Client: The target is a DUF4280 domain-containing protein from Streptomyces, possibly just one domain of it, and the binder is a nanobody.

Target sequence: MVLLVTATAMIKCSMGTTPGVLSVPPGPVLCEGKPVATVQAVVPQLNISPFGMCRSPNNPVVIQATALANGVLTPMPCVPVTPAPWVPGSPTVLVAGLPALTKSSKCLCTWGGNIEISSPGQQSTQVAG

Starting nanobody: QVQLVESGGGLVQAGDSLRLACAASGITLSDYNVGWFRQAPGKEREYIARISEGGDSTYYADSVKGRYTISRDNAKNTAYLQMNSLKPEDTANYYCAAESLDDDYYSGYIKFYWGQGTQVTVSS

How do they fit together?

Consultant: All structures and binding effects here are computed predictions, not laboratory measurements. Numbering runs sequentially along each chain, without an antibody scheme.

The binder's framework residues Phe37, Glu44, Tyr47 and Trp114, with Tyr59 of CDR2, lie along a helical stretch of the target from Pro60 to Leu68. Asn33 of CDR1 and Arg50 of CDR2 hydrogen-bond to the target's Asn58. In CDR3, Ile110 rests against the target's Pro57, Thr66 and Leu73, and Phe112 against its Ile63, Thr66, Ala67 and Gly71. This design is our initial template, the running best against which each step is compared.

Client: What happens with Y106R, G108F and I110T, all in CDR3?

Consultant: They are predicted to weaken binding greatly, and no reliable pose emerges. In the template, Tyr106 has no steady contact, while the backbones of Gly108 and Ile110 hydrogen-bond to the target's Leu73 and Gly71. A smaller, polar threonine may cover the target less well than Ile110, though the three changes cannot be separated.

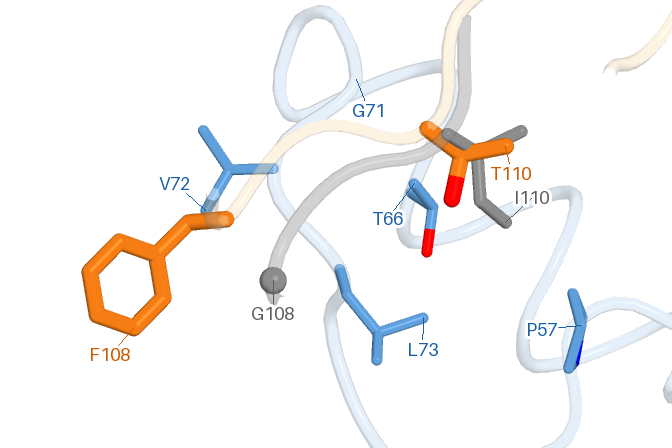
I110T and G108F near the target's Pro57, Thr66, Gly71 and Leu73, with old side chains gray, new ones orange and target residues blue. Only one of the repeated predictions is pictured each time, with dashes for its possible hydrogen bonds; some don't hold up in repeat predictions, and the text doesn't count them.

Client: How about R50T, Y105F and I110E?

Consultant: This is a far poorer predicted binder, with no dependable placement. Tyr105, which touches the target's Met15, loses only a hydroxyl. Threonine is probably too short to replace Arg50's bond to the backbone of the target's Asn58, and glutamate brings charge to a largely nonpolar patch.

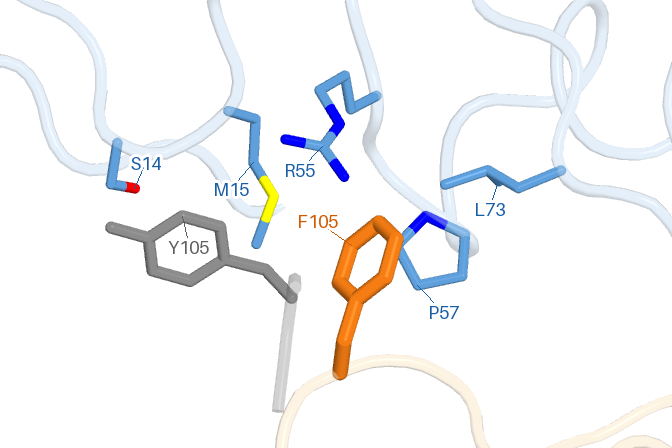
Y105F beside the target's Ser14, Met15, Arg55 and Pro57.

Client: And S30G, Y106D and Y109S?

Consultant: Affinity is expected to fall sharply, and the pose becomes uncertain. Of the three original binder residues, only Tyr109 steadily touches the target, at Gly71. Contacts explain little here; the two tyrosines may help hold CDR3 in shape.

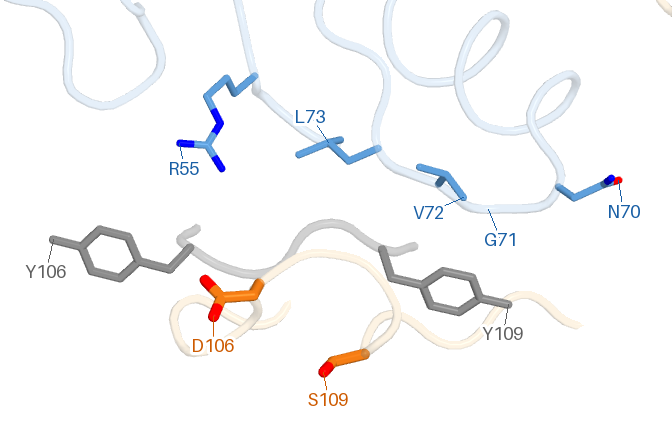
Y109S and Y106D near the target's Arg55, Gly71 and Val72.

Client: Next come E99D, L101G and I110P.

Consultant: Together they are predicted to destabilize the complex severely, leaving no trustworthy pose. The binder's Glu99 meets the target's Ile63, and Leu101 its Pro57; both side chains shrink. Proline at 110 also lacks a backbone NH, which could disrupt pairing with the target's Gly71.

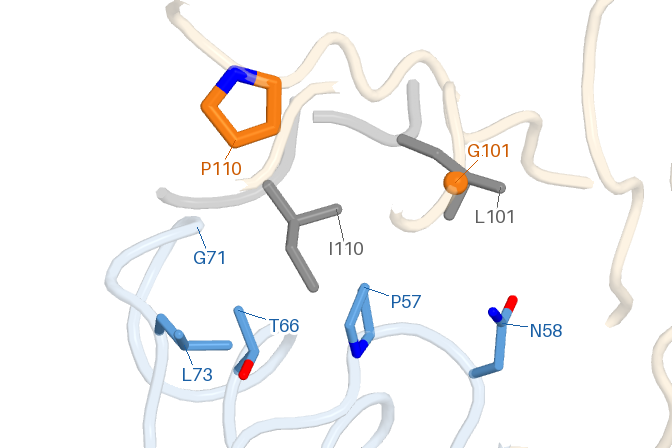
I110P and L101G around the target's Pro57, Thr66, Gly71 and Leu73.

Client: What do N33S, R50H and I110H do?

Consultant: Predicted binding is much weaker, and no arrangement is convincing. Both binder residues that hydrogen-bond to the target's Asn58 become shorter, and a polar ring replaces Ile110. Either could be costly.

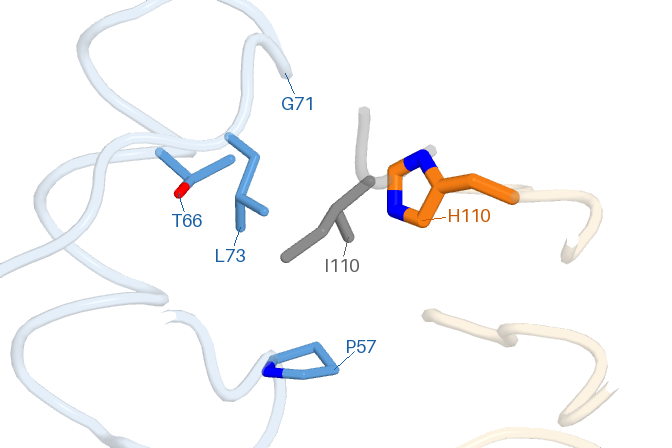
I110H among the target's Pro57, Thr66, Gly71 and Leu73.

Client: Suppose we take E99Y, G108M and I110Q.

Consultant: That makes a much poorer predicted binder, without a settled pose. Bulk arrives at binder positions 99 and 108, beside the target's Ile63 and Leu73. Glutamine puts an amide where Ile110 offers hydrocarbon, plausibly a poor match for the target's Pro57 and Leu73.

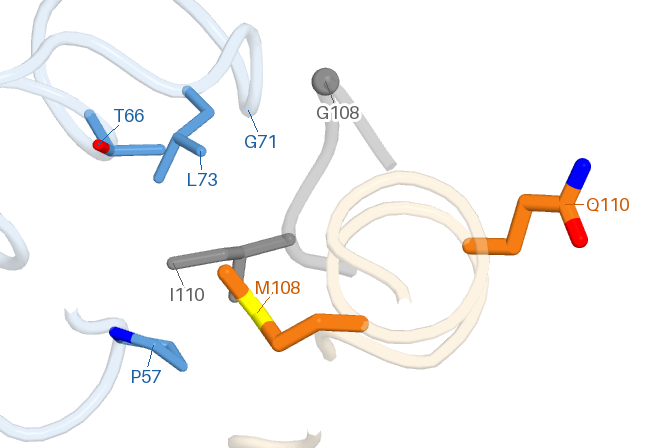
I110Q and G108M near the target's Pro57, Thr66, Gly71 and Leu73.

Client: What about N33Y, S107D and I110F?

Consultant: These are expected to enhance affinity, and all three enter the template. Like isoleucine, Phe110 contacts the target's Pro57, Thr66 and Leu73 and keeps the backbone bond to Gly71. Its broad nonpolar ring may fill that space better, though the credit is shared. Tyr33 only grazes the target's Asn58, giving up the hydrogen bond, and position 107 still has no steady partner. The binder's Arg50 shifts its bond from the backbone of Asn58 to the side chain, and Tyr109 picks up the target's Val72.

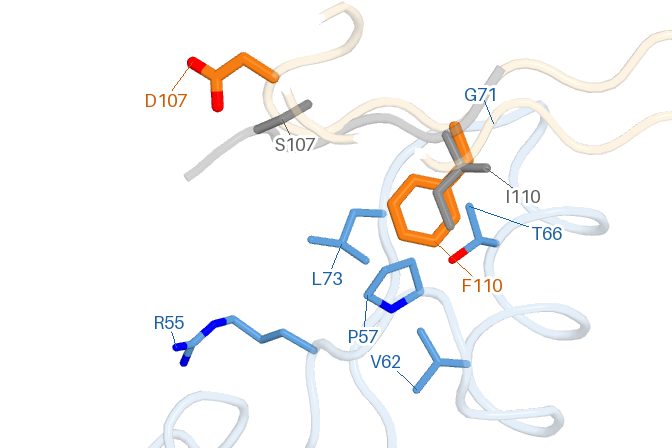
I110F and S107D with the target's Arg55, Pro57, Thr66 and Leu73.

Client: From there, what do S30G, E99W and F112W give?

Consultant: A better predicted binder, which becomes the template. Glu99 hardly reaches the target's Ile63, whereas Trp99 lies against Ile63 and Pro57 and hydrogen-bonds to the Pro57 backbone. Tryptophan seems apt, offering both a nonpolar face and an NH donor. Trp112 keeps the partners of Phe112, and position 30 makes no steady contact either way.

The binder's Tyr33 also settles against the target's Pro57 and Asn58, and Arg50 regains its backbone bond. The gain comes despite lost contacts, including binder Glu44 with target Leu68 and the bond from binder Gly108 to target Leu73.

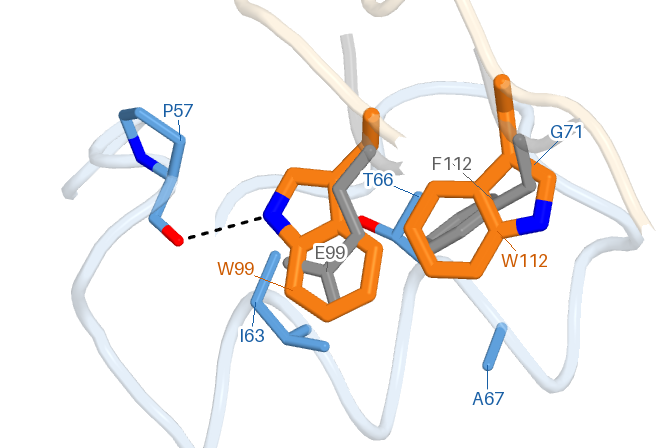
F112W and E99W along the target's Pro57, Ile63, Thr66 and Ala67.

Client: How do R50Y, D103Q and D107F fare?

Consultant: They are expected to reduce affinity greatly, and the pose is unresolved. Gone are Arg50, with its bonds to the target's Asn58, and Asp103, which in this template forms a salt bridge with the target's Arg55. Asp107 only brushes the target. Tyrosine may be unable to mimic arginine's flexible donors, but nothing isolates that change.

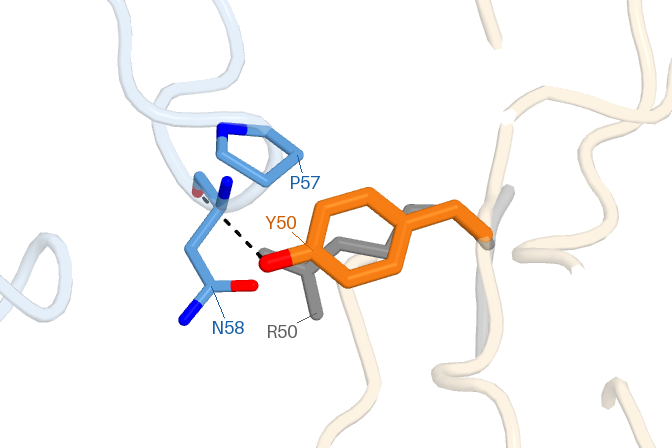
R50Y next to the target's Pro57 and Asn58.

Client: And Y33H, S57K and F110Y?

Consultant: The complex is predicted to be strongly destabilized, although it still has a defined pose. Tyr110 keeps the contacts of Phe110 and adds hydrogen bonds to the backbone of the target's Arg55 and Ser56. His33 retains the target's Pro57 but loses Asn58, and the binder's Lys57 loses serine's faint touch on Asn58. Perhaps those losses matter, or burying the hydroxyl costs more than its bonds repay.

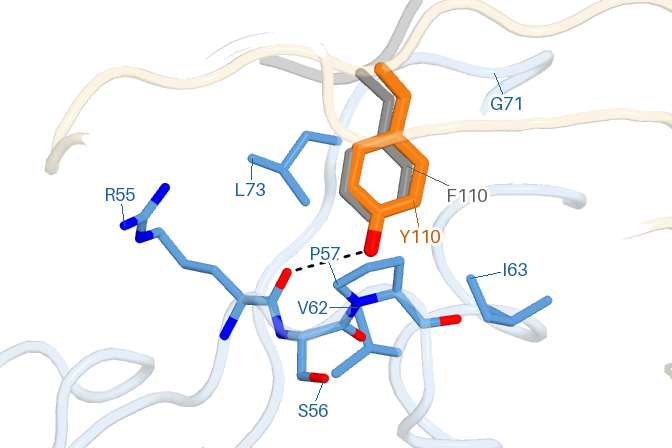
F110Y beside the target's Arg55, Ser56, Pro57 and Leu73.

Client: What follows from Y59L and W112Q?

Consultant: Much weaker predicted binding, with no credible pose. Two binder rings leave the helical stretch: Tyr59 from the target's Pro60, and Trp112 from its Ile63, Thr66, Ala67 and Gly71. The smaller replacements probably cover that surface poorly.

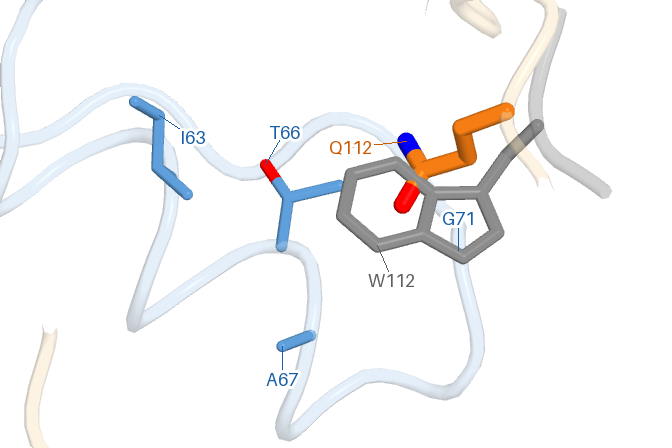
W112Q facing the target's Ile63, Thr66, Ala67 and Gly71.

Client: Now W99V, G108L and F110Y.

Consultant: This variant is a far poorer predicted binder and cannot be placed reliably. Valine cannot supply Trp99's side-chain bond to the target's Pro57, and leucine adds bulk where Gly108 skims the target's Leu73. Tyr110 appears in a second setback, again with other changes, so it is only a suspect.

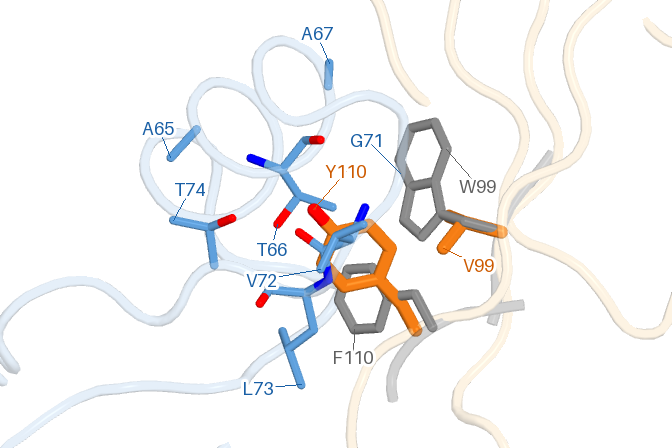
F110Y and W99V, shown with the target's Thr66, Ala67, Gly71 and Leu73.

Client: What is the effect of Y33D and F110N?

Consultant: A steep drop in expected affinity, and an uncertain pose. Both original binder rings lean on the target's Pro57, with Phe110 also reaching Ile63, Thr66 and Leu73. Small polar replacements likely leave those surfaces exposed.

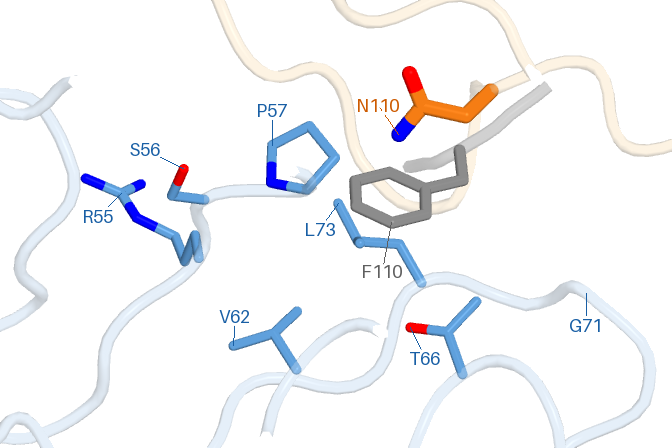
F110N near the target's Pro57, Val62, Thr66 and Leu73.

Client: And Y59K with F110L?

Consultant: The pair is predicted to weaken binding substantially, again without a firm pose. Leucine stays nonpolar, so either shape matters at binder position 110, or replacing Tyr59 with lysine beside the target's Pro60 does the damage, or both.

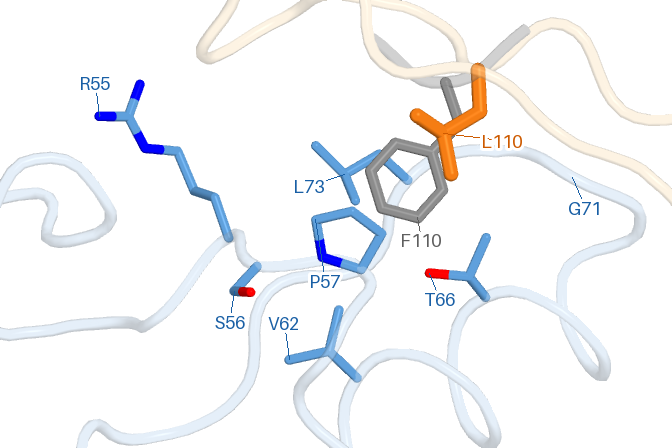
F110L near the target's Pro57, Val62, Thr66 and Leu73.

Client: Where do L101F and G108D leave us?

Consultant: Predicted affinity is essentially unchanged, so the template stays. Asp108 forms a salt bridge with the target's Arg55, while Phe101 keeps the target's Pro57 but loses Leu101's contact with Met15. The effects may cancel, or both may be small.

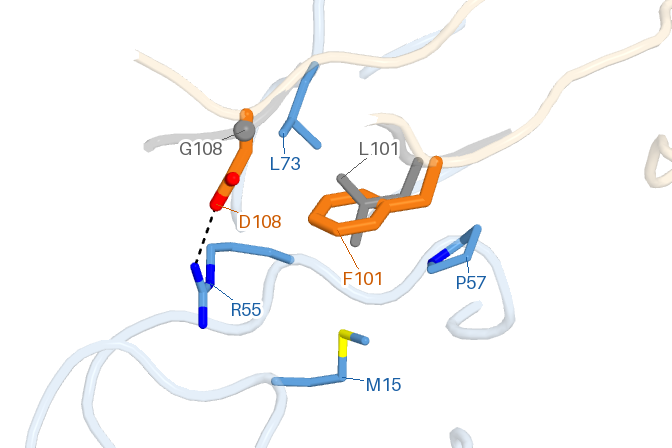
L101F and G108D by the target's Met15, Arg55, Pro57 and Leu73.

Client: What about D103G and G108P?

Consultant: They are predicted to stabilize the complex, and both join the template. Gly103 gives up the salt bridge to the target's Arg55, so that bridge appears dispensable here. Pro108 nestles against Arg55 and Leu73, where glycine hardly makes contact. The binder's Tyr105 gains hydrogen bonds to the target's Gly16 backbone and Arg55, and Phe110 reaches its Val62. Proline may stiffen CDR3 in a useful shape while glycine lets it turn.

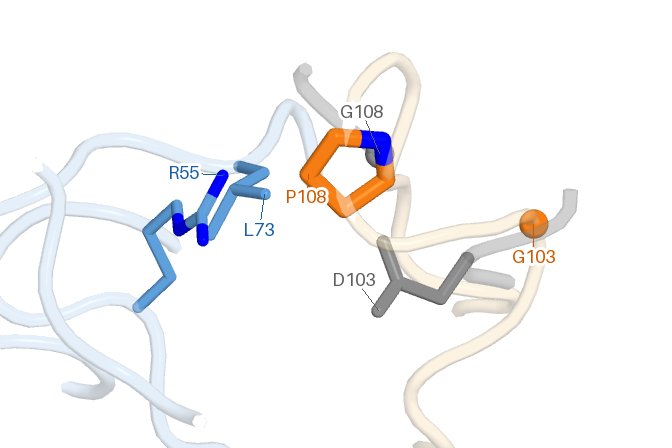
G108P and D103G near the target's Arg55 and Leu73.

Client: And S57R with W112F?

Consultant: That is a poorer predicted binder, so neither change is kept. The binder's Arg57, like serine, only grazes the target's Asn58. Phe112 holds the target's Thr66, Ala67 and Gly71 but loses Ile63, suggesting that tryptophan's larger ring is useful. Hydrogen bonds from binder Tyr33 to target Asn58 and from binder Trp114 to target Asn70 also disappear.

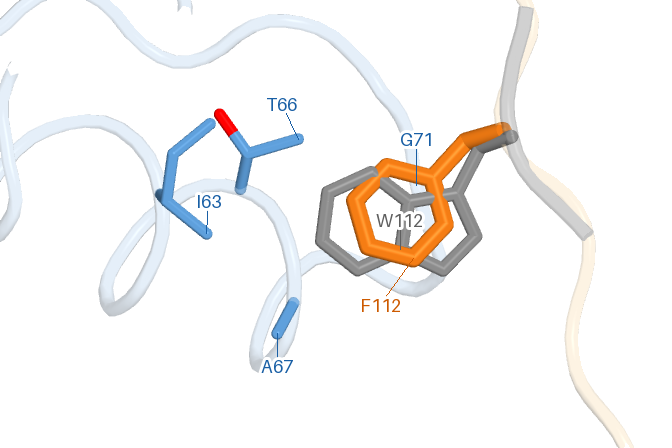
W112F against the target's Ile63, Thr66, Ala67 and Gly71.

Client: Which design is best overall?

Consultant: The template carrying S30G, N33Y, E99W, D103G, S107D, G108P, I110F and F112W. It is a far better predicted binder than the start, with a confidently modelled interface.

Its sequence: QVQLVESGGGLVQAGDSLRLACAASGITLGDYYVGWFRQAPGKEREYIARISEGGDSTYYADSVKGRYTISRDNAKNTAYLQMNSLKPEDTANYYCAAWSLDGDYYDPYFKWYWGQGTQVTVSS

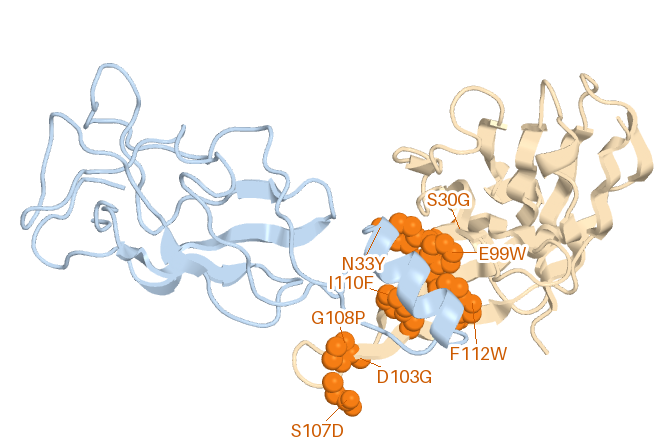
The whole final complex, with the target pale blue, the binder pale orange and side chains that differ from the start as orange spheres.

Client: So what does this target want from a binder?

Consultant: The predictions favor aromatic cover over the target's Pro57 and the neighboring helical stretch. On the binder, that means Phe110 reaching from the target's Pro57 to Leu73, Trp99 on Pro57 and Ile63, and Trp112 across Ile63, Thr66 and Ala67. The binder's Phe37, Tyr47, Tyr59 and Trp114 extend that cover along the helix.

At the edges, they favor the binder's Tyr33 and Arg50 hydrogen-bonding to the target's Asn58, Leu101 against its Met15, Tyr105 bonding to its Gly16 and Arg55, and a compact Pro108, paired with Gly103, beside its Arg55 and Leu73.

They disfavor variants with polar or charged residues at binder position 110, smaller side chains at 99 or 112, large hydrophobic ones at 108, or replacements for Arg50 or Tyr59. Since every step combines changes, these preferences are inferences. Added salt bridges or hydrogen bonds do not guarantee stronger predicted binding; close nonpolar fit appears to be the better guide.